The target is a peroxiredoxin from Burkholderiales: MTASLWQRLATVLRRQRWRAHLGTLLTVMAVLVGAHLWQTRHVPSGPVPDLPLVLTSGETTTLHAWRARHPGQPVALHVWAEWCPICRTEEHSITRLHQDWPVLTLAMQSGSLQTVQKVLEKRQLPWNTAIDSQGTLARSLGVQSVPALLVIDVHGHVRAATVGYTSEIGMRLRMLWVRMVQ

The starting binder is a nanobody, numbered sequentially along its chain: QVQLQESGGGLVQAGGSLRLSCAASGRTFSIDIMGWFRQAPGKEREFVATVIVGDNLLVYADFVKGRFTLSRDNAKNMVYLQMNSLKPEDTAVYYCGAGGLRYWGGGRYPYDYWGQGTQVTVSS

A model of the two together, with the target as the first chain:
């Protein structure tokens, strides 16, 4: 009765500690998921509007025409700003993502085409960025803060979105997920 | 509460020119984009050209490079499409569109307001 009872009691106490740790983990995950959903609540999950685009190369196009250059693939739309410190931490991740996936970057509230060209040159970013000096294009996409990443499927639907910092792995997993479920 | 009125359409010989006008009235301070679309019989509405008002940036479809020029009179909320070197395949109803770009309205195009259209016919 002594050793068996102590073993059962110790197991119950250990099980309660694991349930408390599991409860804490689930609460933390629920908060993180809730914060993510709150941050992206204005980003639509449906078809994107065919926005007119002026790129830093001087090229003009529309979002549908730009996507049509990459048939059969999801595309990433990265919304950034020159004044955004968190956006600076993602520059290399976005550049590497662009080597394997179609990526369009959008500079919101970062000045004229010439100003953004100078920023990209100074930072050595090989991006062809769409200009959104007033932030109206970003707002039409439901993006209210930067950095943001939208993943648009072959049908023009936003299937994944993040706002705030996203790791390169997080970006790549979203691209793969959208490719699988599109 | 924006009304759009197109004008300037008509019949023209191949190689000729037309100038389309679009006048916006009503709550025009809310317009962030304004531009032109066209629709030939049996085809879907097709993008032609637009201006991003705040940036004064012009965007053209690939098929109109060098032939069409978009301009805007900011004071009058007028947008003009100068169409040169017209071809029979340019025959369509041309629509003026305008939108706010403030929040997505769910449509394929970011234009909330449309005019009645003006017919452009290019004869060979």

All structures and binding outcomes here are computed predictions, and none was tested by experiment.

## Step 1: CDR2 and CDR3

The binder received three edits: Leu57 to Ile, Trp104 to Phe and Asp112 to Gln. Leu57 had rested on the target's Val54 and Ile131, Trp104 had covered the target loop from Pro44 to Pro49, and Asp112 had no lasting contact. The predicted grip was greatly loosened. The variant could not be placed reliably, so no single edit could be blamed, and the starting design remained the current lead.

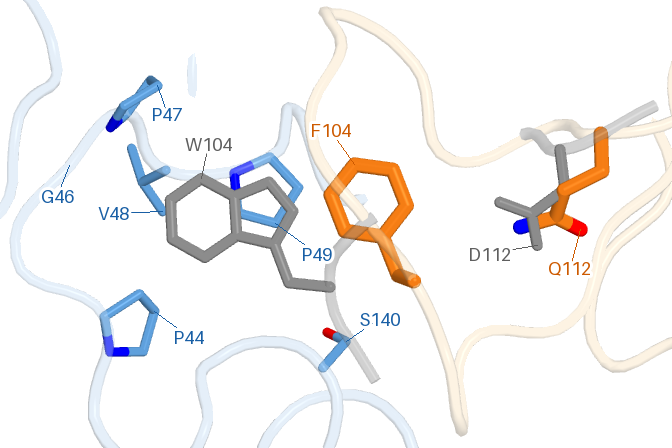
Trp104 to Phe and Asp112 to Gln, with old side chains gray, new ones orange, and target residues, including Pro44 and Pro49, blue. Dashes in these pictures mark polar contacts in a single prediction; a bond that most other predictions lack is treated as absent in the text.

## Step 2: CDR2 and CDR3

The edits were Gly54 to Pro, Arg102 to Lys and Tyr103 to Pro. Gly54 had grazed the target's Gln134, Arg102 had sat near the like-charged target Arg139, and Tyr103 had brushed Arg139 and Gln144. Carrying these edits, the binder was improved in predicted binding and became the current lead.

Pro54 now packed against Gln134, while Lys102 and Pro103 only skimmed Arg139 and Ser140. The binder's Ile33 reached target Pro52, though its Leu101 lost its packing on Thr136 and Ser140. Lysine is still positive, but its charge no longer crowded Arg139. That relief, or loop stiffening by proline, may have helped.

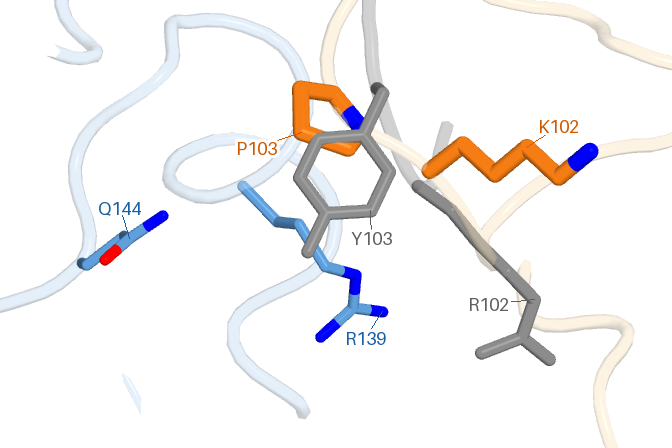
Arg102 to Lys and Tyr103 to Pro, with target Arg139 and Gln144.

## Step 3: position 101

Binder Leu101, in light contact with target Arg139, was changed to Ser. Following this edit, the modelled complex was more stable, and the variant became the current lead. Serine touched Arg139 just as lightly, so contacts did not explain the gain. A small polar residue may suit this charged neighbourhood better than a bulky hydrophobic one.

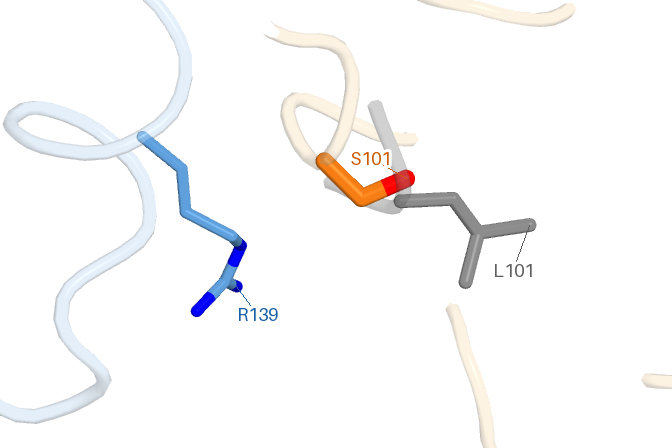
Leu101 to Ser, with target Arg139.

## Step 4: position 104

The binder's Trp104, then resting on target Pro44, was changed to Phe. The predicted effect was weaker binding, and the edit was dropped. Phe104 merely grazed Arg139 and Ser140, although binder Pro110 picked up target Pro52. With the rest of the binder as it then stood, the smaller ring apparently failed to settle against the Pro44 loop.

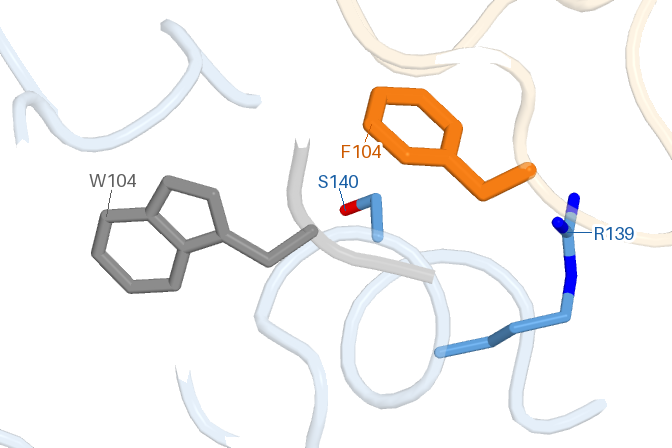
Trp104 to Phe, with target Arg139 and Ser140 and the old binder laid onto the new pose.

## Step 5: CDR3

This step combined Lys102 to Gly, Pro103 to Tyr and Trp104 to Phe. The first two had brushed target Arg139, and Trp104 had leaned on Pro44. After these edits, the binder was expected to bind more loosely, and the current lead stayed. None of the new residues kept a steady contact. Adding glycine and removing proline may have slackened the loop, but Phe104 alone had already been unfavorable.

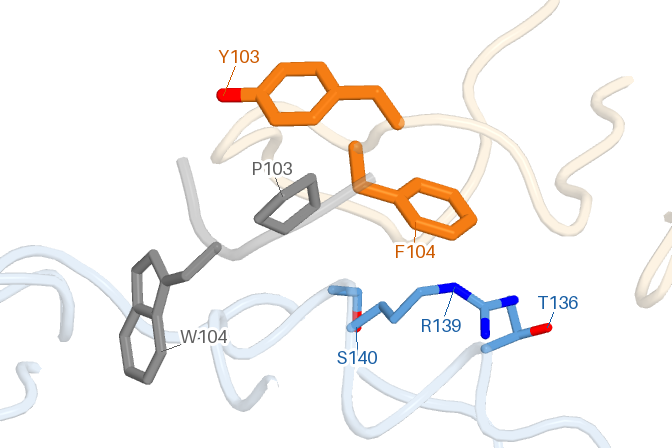
Trp104 to Phe and Pro103 to Tyr, with target Thr136, Arg139 and Ser140 and the old binder laid onto the new pose.

## Step 6: position 103

Binder Pro103, at the fringe of target Arg139, was returned to Tyr. Predicted binding was essentially flat, so proline was retained. Tyrosine packed against target Gln144 without evident benefit. The position seemed tolerant, suggesting that the gain in step 2 owed more to the other two edits.

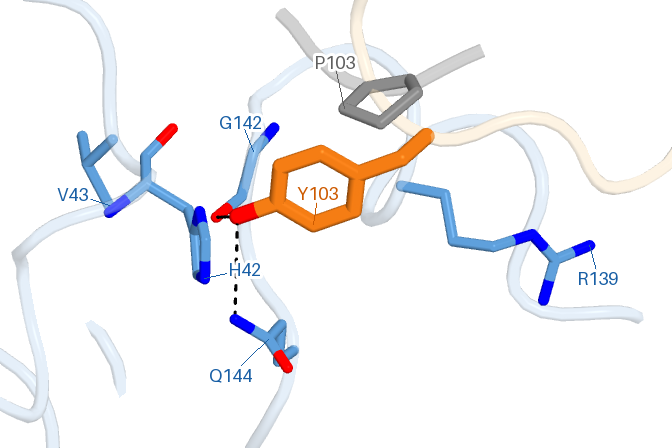
Pro103 to Tyr, with target residues including Arg139 and Gln144.

## Step 7: position 58

Leu58 in CDR2, which had only skimmed the target's Val54 and Thr60, was changed to Gly. The modelled grip was sharply loosened, and the edit was discarded. Gly58 still grazed Thr60, but its neighbor Leu57 came off target Ile131. Glycine frees the backbone and removes side-chain support, so Leu58 probably mattered by holding CDR2 in shape.

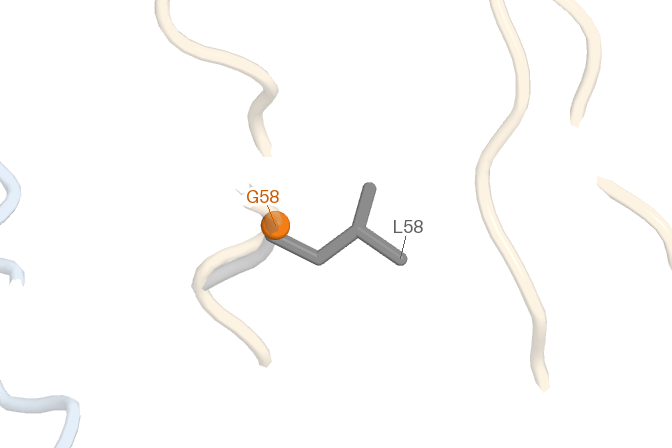
Leu58 to Gly, with no target residue near enough to draw.

## Step 8: CDR3

The edits were Lys102 to Arg, Gly107 to Asp and Tyr109 to Phe. Lys102 had brushed target Arg139, Gly107 had brushed Pro49, and Tyr109 had packed against Asp50. This binder was severely impaired in predicted binding relative to the current lead, and was set aside.

Arg102 formed a backbone hydrogen bond to Arg139, Asp107 grazed Ser140, and Phe109 moved onto Pro49. Meanwhile, binder Arg108 lost its backbone hydrogen bond with target Asp50, and binder Asp32 left Thr136. CDR3 appears to have shifted, perhaps because it needed glycine's flexibility at 107.

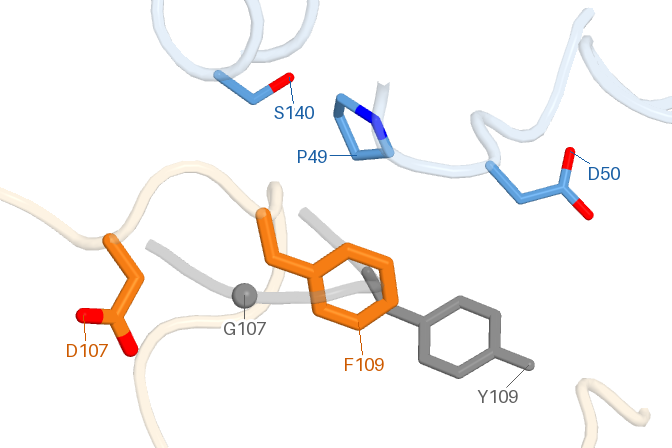
Tyr109 to Phe and Gly107 to Asp, with target Pro49, Asp50 and Ser140 and the old binder laid onto the new pose.

## Step 9: CDR2 and CDR3

This step made Asp55 to Ser, Gly100 to Thr and Pro110 to Leu. Asp55 had hydrogen-bonded to target Ser133, Gly100 had lain just within reach of Thr136, and Pro110 had rested on Leu51. The computed complex was far less stable, and the current lead stayed. No dependable pose emerged. Losing the aspartate's hydrogen bond or crowding position 100 could each have contributed.

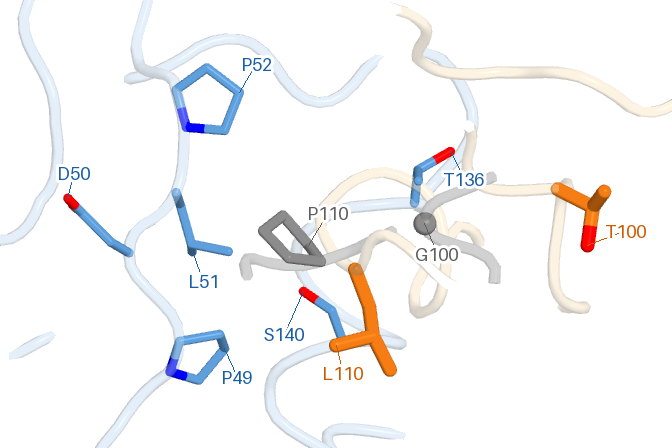
Pro110 to Leu and Gly100 to Thr, with target residues including Leu51 and Thr136 and the variant laid onto the earlier pose.

## Step 10: CDR2 and CDR3

The edits were Pro54 to Lys, Ser101 to Lys and Arg108 to Asp. Pro54 had packed against target Gln134, Ser101 had grazed Arg139, and Arg108 had shared a backbone hydrogen bond with Asp50. The expected effect was much weaker binding, and none was kept.

The Gln134 packing and the backbone bond both survived, but Lys101 brought a positive charge close to Arg139. Repulsion there was a plausible cause, and placing an acid next to target Asp50 may have added to it.

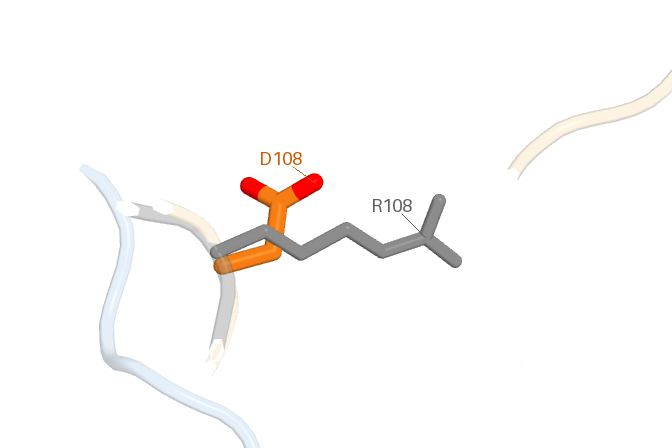
Arg108 to Asp, with no target residue near enough to draw.

## Step 11: position 55

Binder Asp55, the hydrogen-bond partner of target Ser133, was changed to Thr. Afterward, the binder was predicted to bind far more loosely, so aspartate stayed. The variant had no trustworthy pose. Together with the serine in step 9, this suggested that a short hydroxyl side chain could not replace the carboxylate as a hydrogen-bond acceptor.

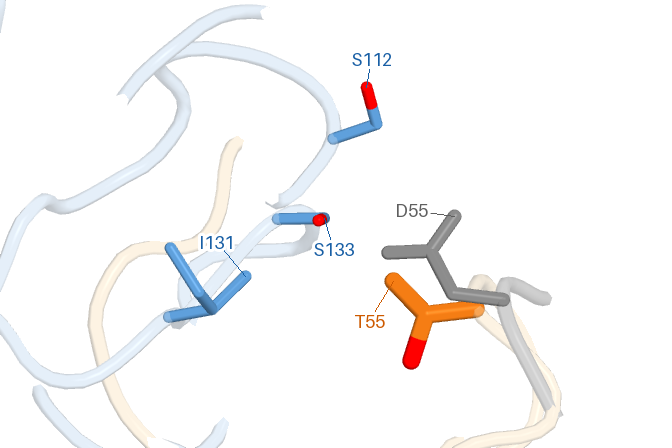
Asp55 to Thr, with target Ser112, Ile131 and Ser133 and the variant laid onto the earlier pose.

## Step 12: CDR1 and CDR3

The edits were Ile33 to Met, Arg108 to Gln and Pro110 to Asn. Ile33 had skimmed target Thr136, Arg108 had bonded through its backbone to Asp50, and Pro110 had sat on Leu51. The computed call was about level binding, leaving the current lead in place.

Met33 packed against Pro52 and Thr136, and Gln108 kept the backbone bond, which requires no particular side chain. Asn110 traded Leu51 for a hydrogen bond to Ser140. Added packing in CDR1 may have offset the lost hydrophobic contact.

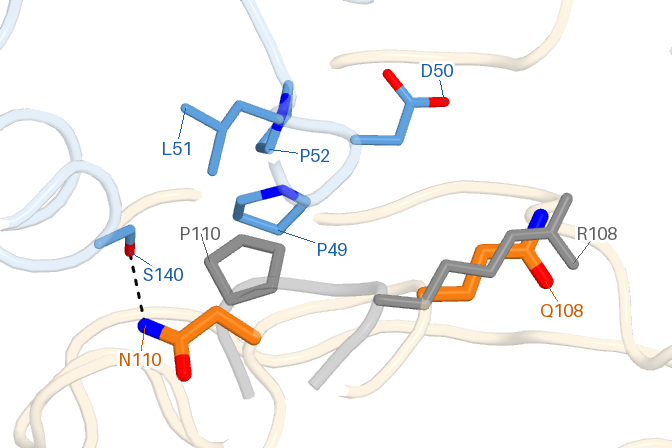
Pro110 to Asn and Arg108 to Gln, with target residues including Asp50, Leu51 and Ser140.

## Step 13: CDR1 and CDR3

This step made Ile33 to Phe, Trp104 to Phe and Pro110 to Leu. Ile33 had lightly met target Thr136, while Trp104 had rested on Pro44 and Pro110 on Leu51. The predicted grip was tightened, and this design became the current lead.

Phe33 bridged the target's Pro52, Thr136 and Leu137. Phe104 lay across Pro44, Gly46, Pro47, Val48 and Pro49, and Leu110 covered Pro49 and Leu51. Binder Asp55 switched its hydrogen bond to the backbone of Ser133, approaching the like-charged Asp132, and binder Tyr109 left Asp50. Broader burial of nonpolar surface probably outweighed these costs. Since Phe104 alone had been unfavorable in step 4, its fit seemingly depended on its companions.

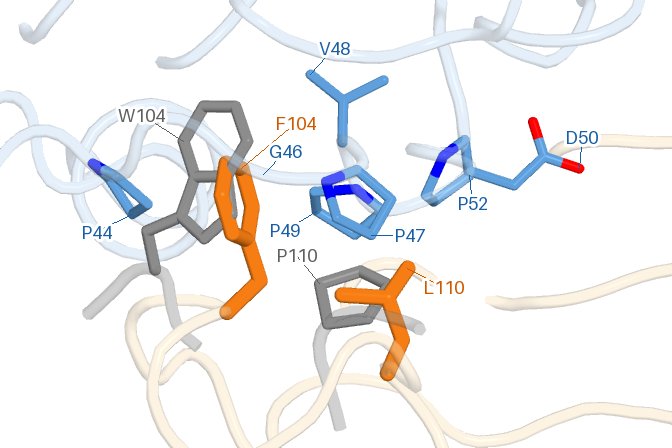
Trp104 to Phe and Pro110 to Leu, with target residues including Pro44, Pro47, Pro49 and Pro52.

## Step 14: all three CDRs

The edits were Phe33 to Ser, Pro54 to Thr and Phe104 to Asp. Phe33 had spanned target Pro52, Thr136 and Leu137, Pro54 had contacted Gln134 and Thr136, and Phe104 had covered the Pro44 loop. Carrying them, the binder was greatly impaired in modelled binding and was discarded. It found no convincing placement, probably because three nonpolar contacts turned polar at once.

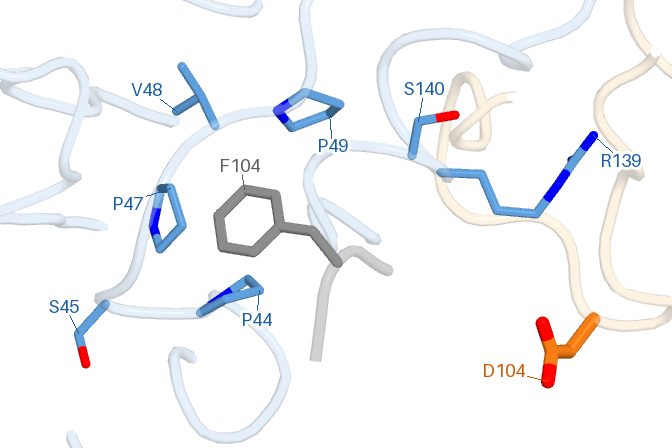
Phe104 to Asp, with target residues including Pro44, Pro47 and Pro49 and the variant laid onto the earlier pose.

## Step 15: position 104

Binder Phe104, lying along the target's Pro44 loop, was returned to Trp. The predicted complex was about equally stable, so Phe stayed. Tryptophan packed against target His42 instead, and binder Asp32 gained a salt bridge with Arg139. These contacts may have compensated for those given up.

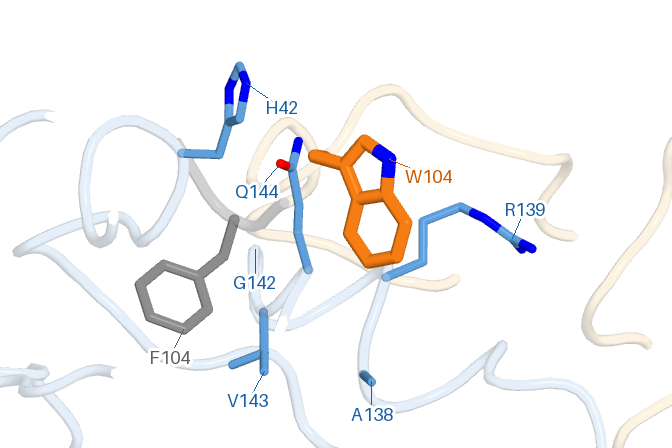
Phe104 to Trp, with target residues including His42 and Arg139 and the old binder laid onto the new pose.

## Step 16: CDR3

This step combined Lys102 to Thr, Phe104 to Tyr and Leu110 to Glu. Lys102 had grazed target Arg139 and Ser140, Phe104 had covered the Pro44 loop, and Leu110 had packed against Pro49 and Leu51. The computed effect was much weaker binding, and the current lead stayed.

Thr102 made no lasting contact, Tyr104 kept only Pro44, and binder Ser101 left Thr136. Glu110 retained the packing and hydrogen-bonded to the backbone of target Asp50. However, it put a negative charge on a hydrophobic patch beside another acid, a likely penalty.

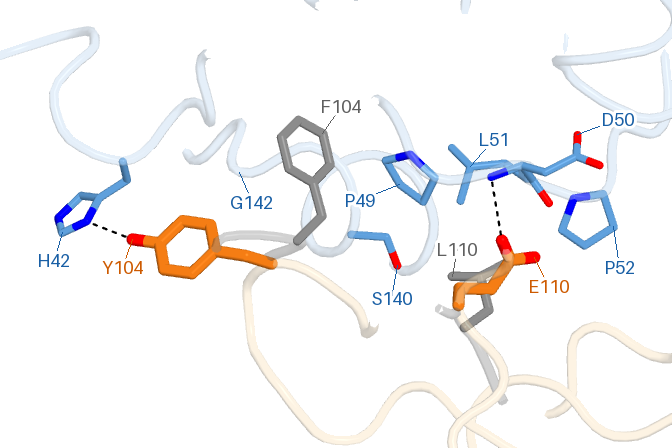
Phe104 to Tyr and Leu110 to Glu, with target residues including Pro49, Asp50 and Leu51.

## Step 17: CDR3

The edits were Ser101 to Leu, Phe104 to Val and Leu110 to Phe. Ser101 had packed against target Thr136 and hydrogen-bonded to Arg139, Phe104 had covered the Pro44 loop, and Leu110 had sat on Pro49 and Leu51. The binder was then expected to bind far more loosely and was dropped. No credible pose was found. Leucine reversed the favorable edit of step 3 and cannot make serine's side-chain hydrogen bond, though the other edits may share the blame.

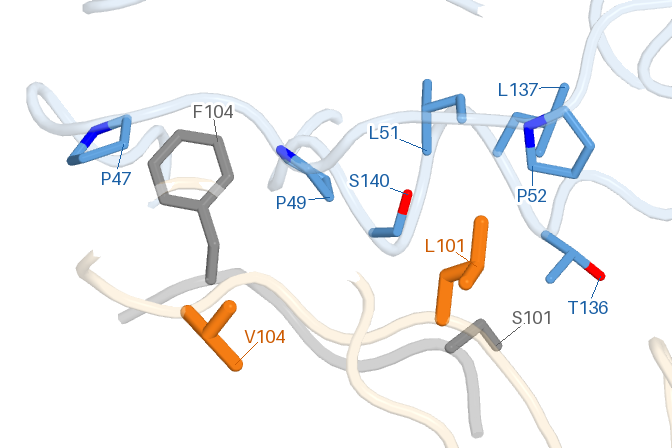
Phe104 to Val and Ser101 to Leu, with target residues including Pro49, Thr136 and Ser140 and the variant laid onto the earlier pose.

## Step 18: position 104

Binder Phe104, spread over the target's Pro44 loop, was changed to Gln. Predicted binding came out roughly flat, and Phe was retained. Gln104 only brushed target His42, and binder Ser101 lost Thr136. The contacts did not explain this tolerance, which suggested that the ring's extensive packing was dispensable in this design.

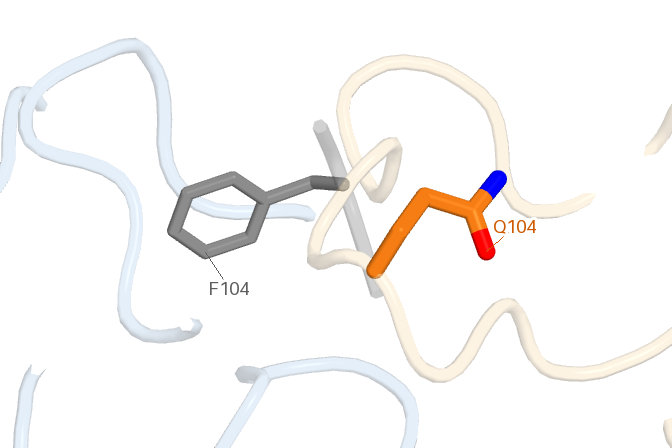
Phe104 to Gln, with the old binder laid onto the new pose and no target residue near enough to draw.

## What the predictions favor

The best design came from step 13 and was predicted to bind far better than the start, with a confidently modelled interface. It carried Ile33 to Phe, Gly54 to Pro, Leu101 to Ser, Arg102 to Lys, Tyr103 to Pro, Trp104 to Phe and Pro110 to Leu.

Its sequence was: QVQLQESGGGLVQAGGSLRLSCAASGRTFSIDFMGWFRQAPGKEREFVATVIVPDNLLVYADFVKGRFTLSRDNAKNMVYLQMNSLKPEDTAVYYCGAGGSKPFGGGRYLYDYWGQGTQVTVSS

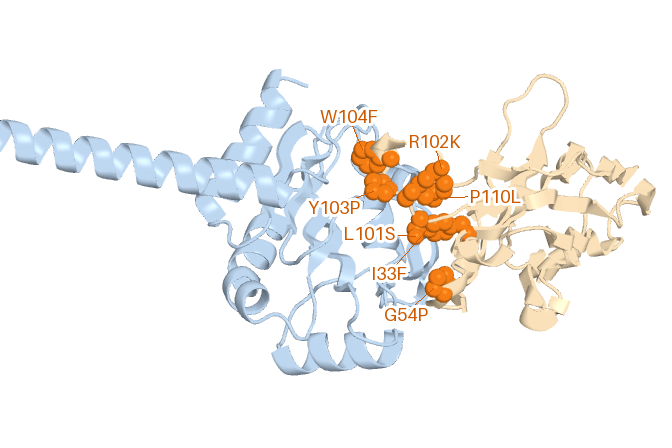
The final complex, with the target pale blue, the binder pale orange and side chains differing from the start as orange spheres.

The predictions favor nonpolar cover for the target's Pro49, Leu51, Pro52 and Leu137, supplied by binder Phe33 and Leu110, although neither was tested alone. In CDR2, they favor Pro54 against target Gln134, Asp55 hydrogen-bonding at Ser133, and Leu57 on Val54 and Ile131, apparently braced by Leu58. Beside target Arg139, they favor a small polar residue at binder position 101. Position 103 accepted Pro or Tyr, while the preference at 104 depended on the rest of the binder.

They argue against replacing Asp55 with a short hydroxyl side chain or putting glycine at 58. On the weaker evidence of combined edits, they also disfavor positive charge crowding target Arg139, acids near target Asp50, and making several nonpolar contacts polar together.